Interviewer: How does a binder cover exposed nonpolar side chains when charged ones lie all around them? That is the problem at this site on a DUF4411 family protein from Bacteroidales.

The target sequence is: MAIVVDTCSLVMIAKNYLPLDKDGQLYSFLEEAFSRKDLMLLDVILDESKRTSKGIAVEKMPFLKDKKLVIPTKDLFPCAPERFSNMIDNNFCVRLKKQELTEEEYIEQKEEYLKTGDAKIIIYALNVRHSDAIHLEEMQVMTEETRQQNDGKLFKKLPLLCEQIGIGTLTVSEYLHRNGFFIDK

The starting minibinder, 89 residues long, is: SRARRDRFLKARAVLLSVYRMLKRAESKGAIPETVAILARQNTMREISGLIATLEEMREVAGGEMRERIAFTIKNLRKVRAARAAIDHQ

Backbone model:
């Protein structure tokens, strides 16, 4: 089972969990997980992380800069582009926020959305799902639980989008507990 | 009309995505592979509908946008031919 990590989860690992690491066991576990592609890092997510929380993710996990661990996304485009475009228009937007925009304003924001880490994660997962003949494992996305968030943004957050389109998710806490970290007696 | 304008606005996002995919493939000598992927993943109706909309857009477009549309249509016609071959097997 391969897990794609979003920016928030990557930062949370560095900020909230690595300071609790005993004897570097968590650090070594994470390095191995990324090296095996059990945890998958898209280049746009790494780039976003460098601009988030003063780059704490790369500071605490310098192995993330190894090009072998990073999946390039410059060739990552939706294999079903019209269907994906319709999914954005019909399912990814907060309806009331979309109604506030002219068509031109909406298209501009949609074009910017397509460059984001969230959009690339979804494209990656959908392309894998549509490639039945490739014998790929079912993918999950590491992202936080859906939370009440009235941030006034046009596009829905990744946890909600994954739920709506049927992509499996787990949180950082769930992943670490599954692997024997931070379990209380 | 408003309906036509809305169709063109929706098609623009798809155009840019497909255009970028094909230009990247061209730079790597991978157009045939990309054509095959698109033919496998999209229906004849989807491919033909997009071509028809882009042909309409080309008639009123100018400059760089017209060139992007022409390049994309040229390669989508290859996708349509490949889709037809799949459908007849």
């Amino acid at each position: 089972m391969a897990i794609v990590v979003d920016t928030c989860s990557l930062v949370m690992i560095a900020k909230n969990y690595l300071p609790l690491d005993k004897d570097g066991q968590l650090y070594s576990f994470l390095e191995e997980a990324f090296s095996r592609k059990d945890l998958m890092l898209l280049d746009v997510i790494l780039d976003e992380s460098k601009r988030t929380s003063k780059g704490i993710a790369v500071e605490k996990m310098p192995f993330l800069k190894d090009k072998k661990l990073v999946i390039p996304t410059k060739d990552l485009f939706p294999c079903a582009p019209e269907r994906f475009s319709n999914m954005i228009d019909n399912n990814f937007c907060v309806r009331l926020k979309k109604q506030e925009l002219t068509e031109e304003e909406y298209i501009e924001q949609k074009e910017e959305y397509l460059k984001t880490g969230d959009a690339k994660i979804i494209i990656y997962a959908l392309n894998v799902r549509h490639s039945d003949a490739i014998h790929l494992e079912e993918m999950q996305v590491m992202t936080e639980e859906t939370r009440q968030q009235n941030d006034g943004k046009l596009f829905k957050k990744l946890p909600l989008l994954c739920e709506q389109i049927g992509i499996g998710t787990l949180t950082v806490s769930e992943y670490l507990h599954r692997n024997g970290f931070f379990i209380d007696k | 009309s408003r309906a036509r304008r809305d169709r063109f606005l929706k098609a623009r996002a798809v155009l840019l995505s497909v255009y970028r995919m094909l230009k990247r493939a061209e730079s790597k000598g991978a157009i045939p592979e990309t054509v095959a992927i698109l033919a496998r993943q999209n229906t004849m109706r989807e491919i033909s509908g997009l071509i028809a909309t882009l042909e309409e857009m080309r008639e009123v477009a100018g400059g760089e946008m017209r060139e992007r549309i022409a390049f994309t249509i040229k390669n989508l016609r290859k996708v349509r031919a490949a889709r037809a071959a799949i459908d007849h097997q």

Designer: Every structure and effect here comes from computer prediction, and none is confirmed by experiment. Each mutant is compared with the reference, meaning the best design so far, and mutations are always in the binder.

Interviewer: What does R to A at position 24 do?

Designer: It is expected to enhance affinity greatly. The arginine, in the binder's first helix, forms a salt bridge with target D75 but also lies near the positive K74. Alanine still rests against D75, so relief from repulsion probably outweighs the lost bridge. This mutant becomes the reference.

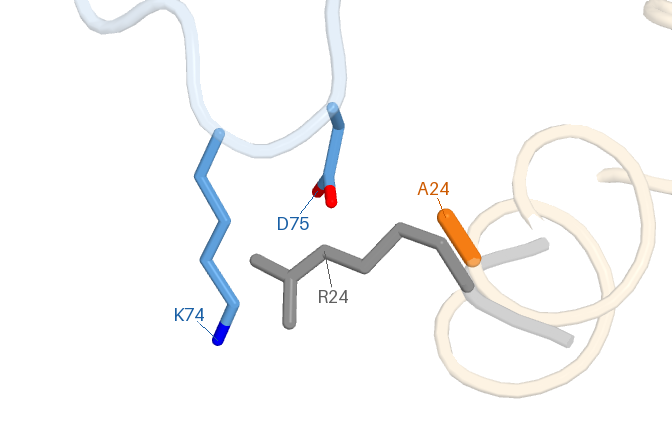
R to A at position 24, with the old side chain gray, the new one orange, and target K74 and D75 blue. Here and below, any dashes link polar atoms that lie close in one sampled model; the text follows the consensus of the predictions, so the two can differ.

Interviewer: What about S to P at position 17, E to D at position 46 and L to F at position 50?

Designer: That mutant is far less likely to bind, by the model. In the reference, S17 grazes target F77 and P78, E46 pairs with target R83, and L50 skims target E82. The mutant cannot be placed reliably. Proline may disrupt the first helix, but its effect is not isolated.

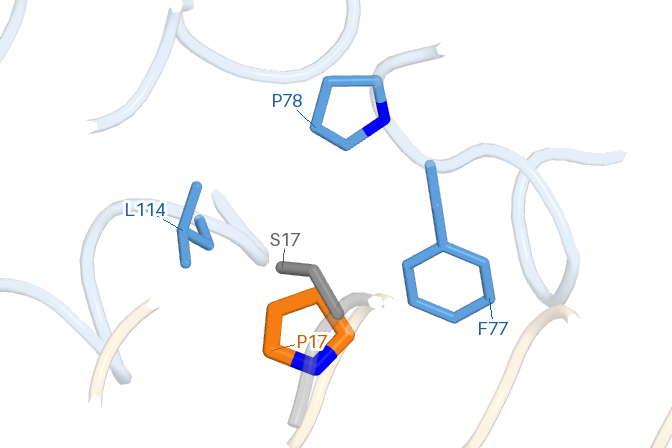
S to P at position 17, overlaid on the reference pose, with target F77, P78 and L114.

Interviewer: And I to W at position 37 with L to W at position 38?

Designer: The pair is predicted to be very harmful. Both original side chains, in the second helix, lie against target C79, and the mutant has no dependable binding arrangement. Two indole rings may be too bulky there.

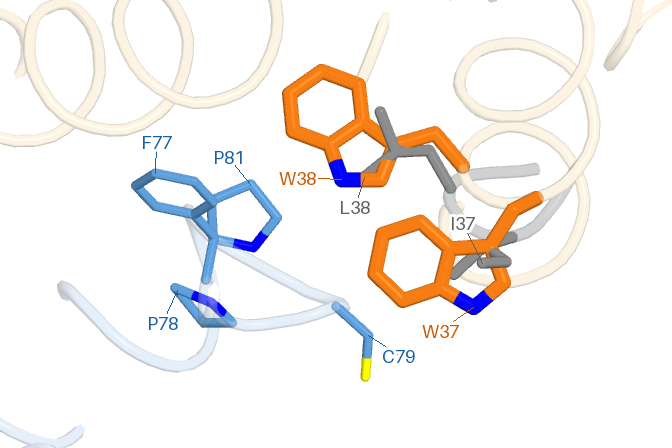
I to W at position 37 and L to W at position 38, with target F77, P78, C79 and P81.

Interviewer: How does L to V at position 9 fare?

Designer: The modelled interaction stays about the same. Leucine in the first helix meets target E103 and E104, whereas valine meets E103 and I107, and binder R5 gains a salt bridge to target E103. The reference keeps leucine.

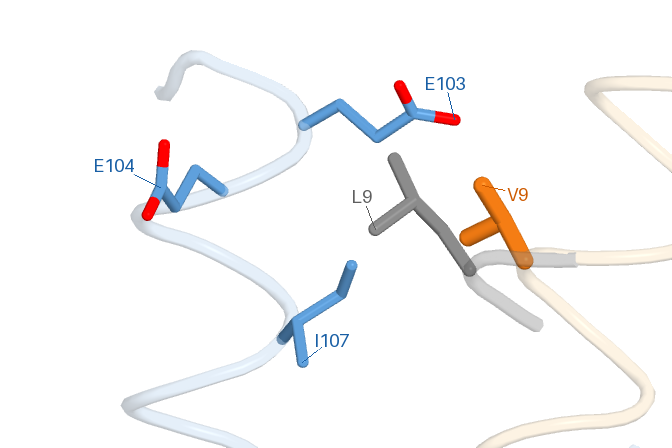
L to V at position 9, beside target E103, E104 and I107.

Interviewer: Take L to A at position 9, A to G at position 24 and L to Y at position 50.

Designer: Together they underperform badly in silico. A9 only brushes target I107, and G24 lets go of target D75. Y50, in the third helix, gains contact with target P81 and a hydrogen bond to the E82 backbone, but binder E46 now sits near that same acid. Lost packing, repulsion and glycine's flexibility could all contribute.

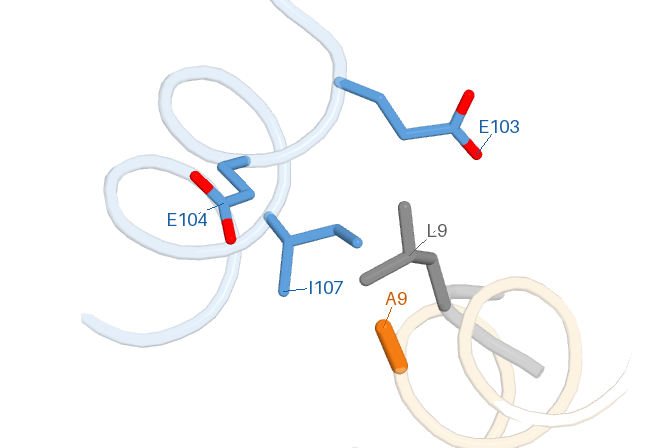
L to A at position 9, beside target E103, E104 and I107.

Interviewer: What happens with A to F at position 13 and R to V at position 20?

Designer: The modelled interaction gets stronger, and both mutations carry forward. A13 hardly reaches target K110 and E111, whereas F13 nestles among target S85, I88, I107, K110, E111 and L114. Farther along the first helix, valine touches target F77 as arginine does. Burial of the ring is the likely reason, though the mutations arrive together.

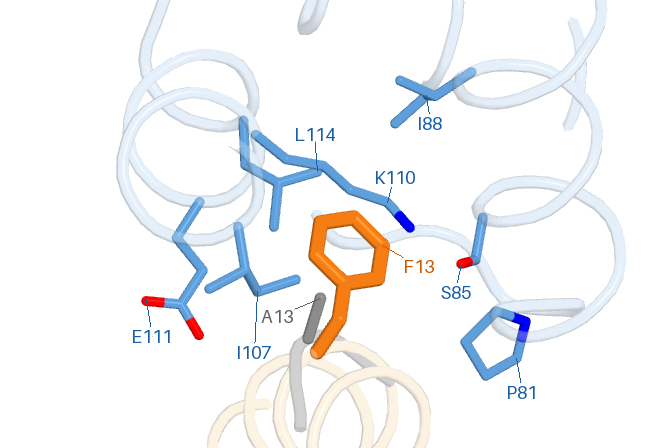
A to F at position 13, with target S85, I88, I107, K110, E111 and L114.

Interviewer: And V to N at position 20 with R to K at position 68?

Designer: They are predicted to be harmless, with no gain, so the reference stands. Asparagine keeps valine's contact with target F77, suggesting that position 20 need not be nonpolar. Position 68, in the fourth helix, has no lasting contact with either side chain.

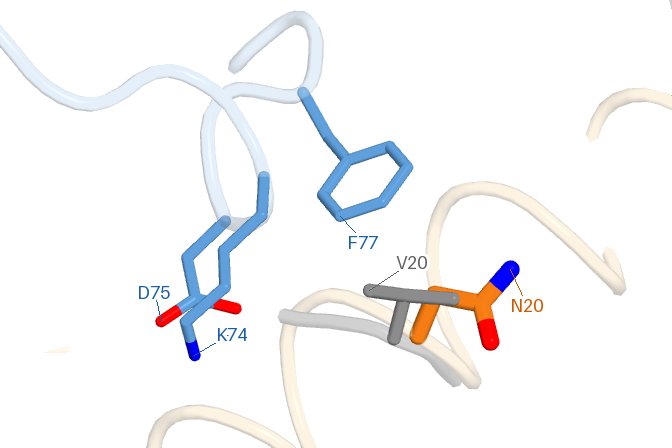
V to N at position 20, near target K74, D75 and F77.

Interviewer: What of L to F at position 9, R to Q at position 12 and A to G at position 24?

Designer: These are expected to reduce affinity sharply. F9 meets target E103, E104 and I107 more fully than leucine, but the salt bridge from R12 to target E111 becomes a hydrogen bond, and G24 scarcely reaches target D75. Binder L16, S17 and M21 also lose contacts with the target's F77 and P78 loop, so the first helix may sit less well.

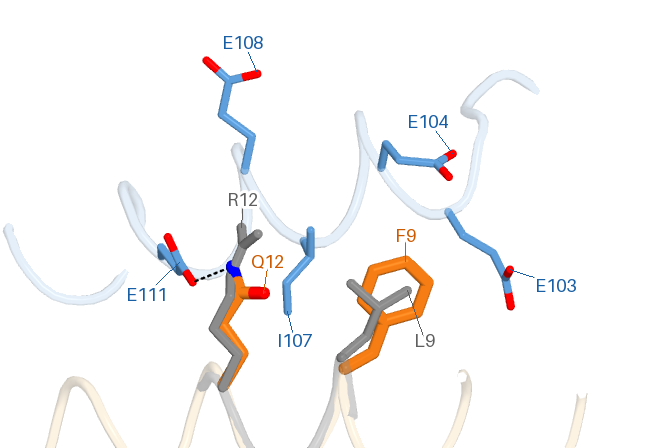
L to F at position 9 and R to Q at position 12, with target E103, E104, I107, E108 and E111.

Interviewer: Consider L to Y at position 9, L to K at position 16 and L to I at position 38.

Designer: The modelled interaction gets much weaker. Tyrosine leans on target E103 and I107, but K16 gives up leucine's contacts with target F77 and E111, and I38 draws back from target C79. Losing nonpolar packing plausibly costs more than the ring adds.

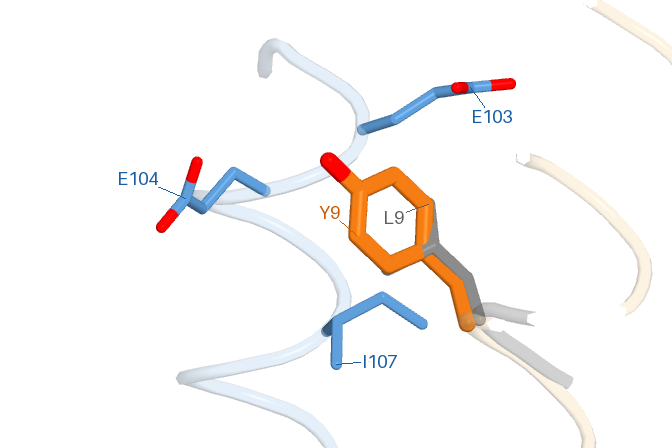
L to Y at position 9, beside target E103, E104 and I107.

Interviewer: How about S to I at position 17, V to G at position 20 and S to R at position 27?

Designer: This mutant outperforms the reference in silico and replaces it. Serine at 17 touches target F77 and P78, and isoleucine extends that to P81 and L114, a nonpolar patch that seems to suit it. G20 largely releases target F77. R27, unlike the serine it replaces, reaches target D75 for a salt bridge, although K74 is close. The credit cannot be divided among them.

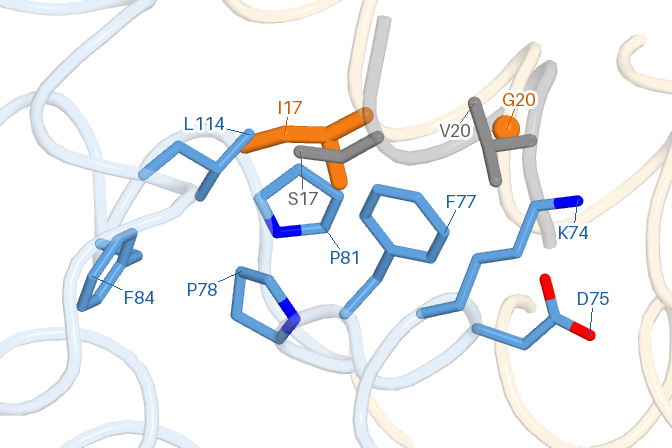
S to I at position 17 and V to G at position 20, with target F77, P78, P81 and L114.

Interviewer: What comes of R to N at position 27 with Q to Y at position 41?

Designer: Expected affinity hardly moves, and neither is kept. N27 loses both the attraction to target D75 and the repulsion from K74. Y41, in the second helix, preserves glutamine's contacts with target C79, R83 and H130 and adds a hydrogen bond to the H130 backbone.

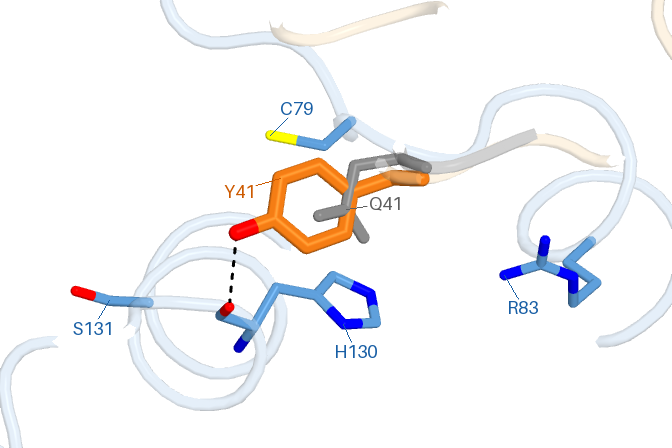
Q to Y at position 41, with target C79, R83, H130 and S131.

Interviewer: And E to G at position 46?

Designer: By the model, it is about as likely to bind, so glutamate stays. Glycine loses the salt bridge to target R83, and binder Q41 loses its backbone hydrogen bond to that residue. Repulsion from target E82 also disappears, which may compensate.

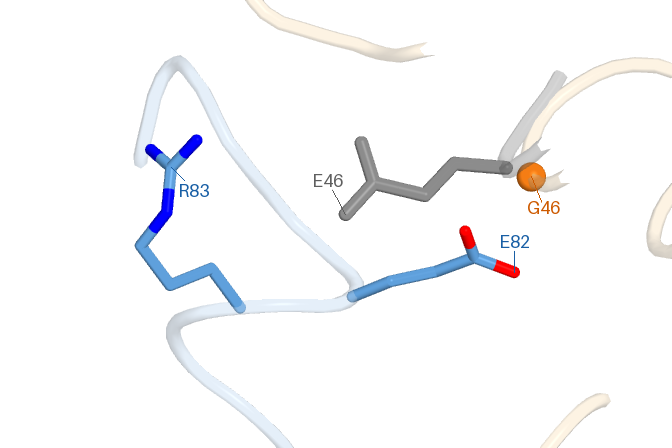
E to G at position 46, near target E82 and R83.

Interviewer: What about E to Q at position 46?

Designer: It is predicted to be harmless, and the reference is unchanged. Neutral glutamine lies against target E82, and the same bonds to R83 go. That again fits attraction and repulsion roughly cancelling.

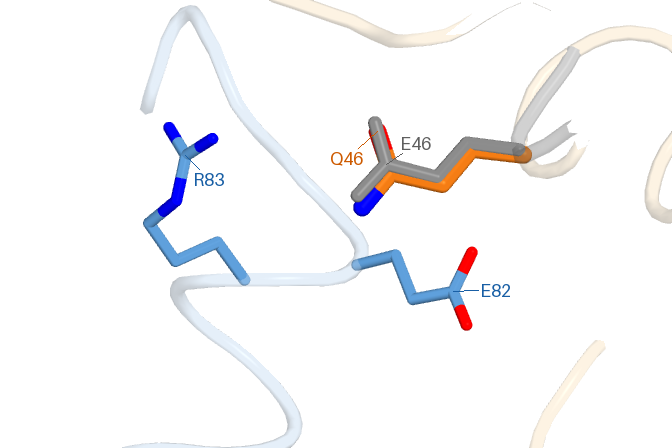
E to Q at position 46, near target E82 and R83.

Interviewer: How do K to R at position 10 and F to D at position 13 fare?

Designer: The mutant underperforms in silico. R10 lacks lysine's hydrogen bond to target N86. D13 forms a salt bridge with target K110, but approaches the acidic D89 and abandons most of the ring's packing. Binder R12 also loses its bridge to target E111. A charge pair seems a poor substitute for the ring, though either mutation may contribute.

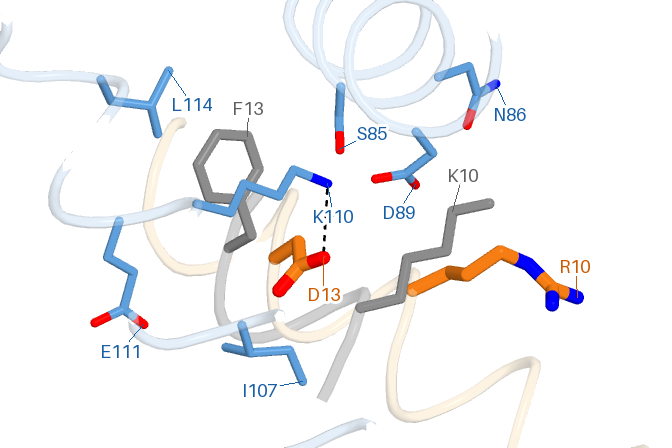
K to R at position 10 and F to D at position 13, with target N86, D89, K110 and E111.

Interviewer: And R to K at position 27 with Q to Y at position 41?

Designer: They perform on a par with the reference in silico and are not adopted. K27 stays near target K74 without bridging to D75, while Y41 again adds a hydrogen bond to the backbone of target H130. The effects may be small or may offset each other.

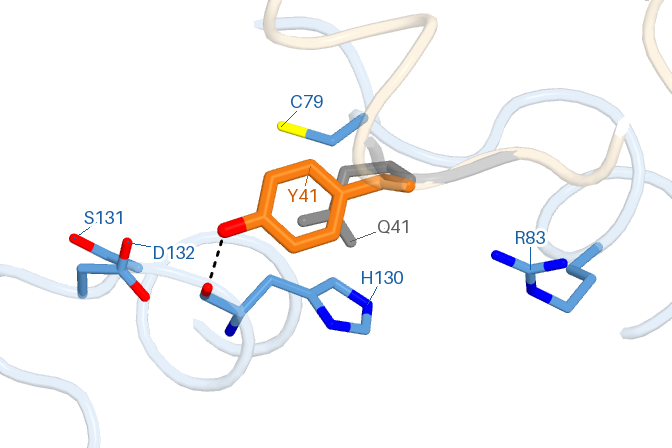
Q to Y at position 41, with target C79, R83, H130, S131 and D132.

Interviewer: What follows from V to M at position 18, I to G at position 37 and L to K at position 38?

Designer: Binding becomes far less likely, by the model. Methionine retains valine's contact with target P81, but G37 leaves target C79 and K38 leaves target P81. Binder Q41 also loses its hold on target C79 and R83. The second helix appears to lose its nonpolar footing.

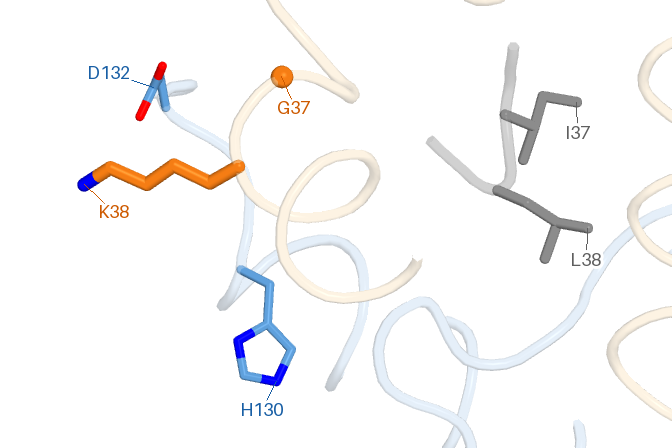
I to G at position 37 and L to K at position 38, with the reference binder overlaid on the mutant pose, near target H130 and D132.

Interviewer: What does M to Y at position 21 do?

Designer: It is expected to leave affinity much as it is, so methionine remains. Tyrosine keeps the contact with target F77 and adds C79. The contacts do not explain why that brings no gain.

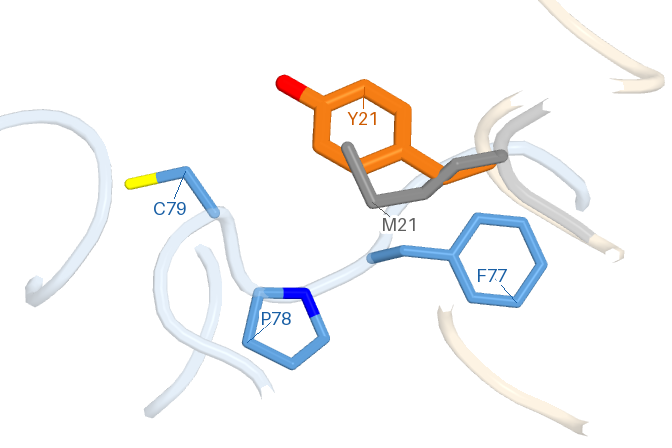
M to Y at position 21, with target F77, P78 and C79.

Interviewer: Which design comes out best overall?

Designer: It carries A to F at position 13, S to I at position 17, R to G at position 20, R to A at position 24 and S to R at position 27. It far outperforms the start in silico, with a confidently predicted interface.

Its sequence is: SRARRDRFLKARFVLLIVYGMLKAAERKGAIPETVAILARQNTMREISGLIATLEEMREVAGGEMRERIAFTIKNLRKVRAARAAIDHQ

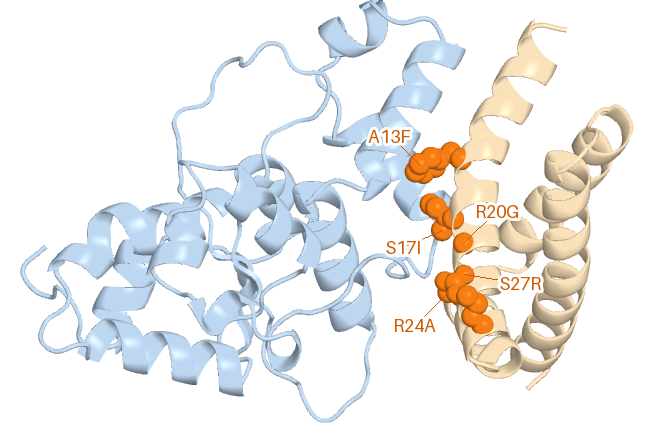
The final complex, with the target pale blue, the binder pale orange and side chains that differ from the start as orange spheres.

Interviewer: So what does this target want from a binder?

Designer: The predictions favor a nonpolar face on the first helix. That means an aromatic ring at 13 among target I88, K110 and L114, leucine at 16, and hydrophobic side chains at 17, 18 and 21 over the target's F77 to P81 stretch. On the second helix, they favor medium aliphatic residues at 37 and 38 against target C79 and P81. At the edges, they favor alanine over arginine at 24, and the best design keeps K10 toward target N86 and R12 toward target E111.

Binder positions 20, 27, 41 and 46 look tolerant. The mutations to be wary of, all seen only in combinations, are charges at 13, 16 or 38, proline at 17, glycine at 24 or 37, tryptophans at 37 and 38, and aromatic rings at 9 or 50.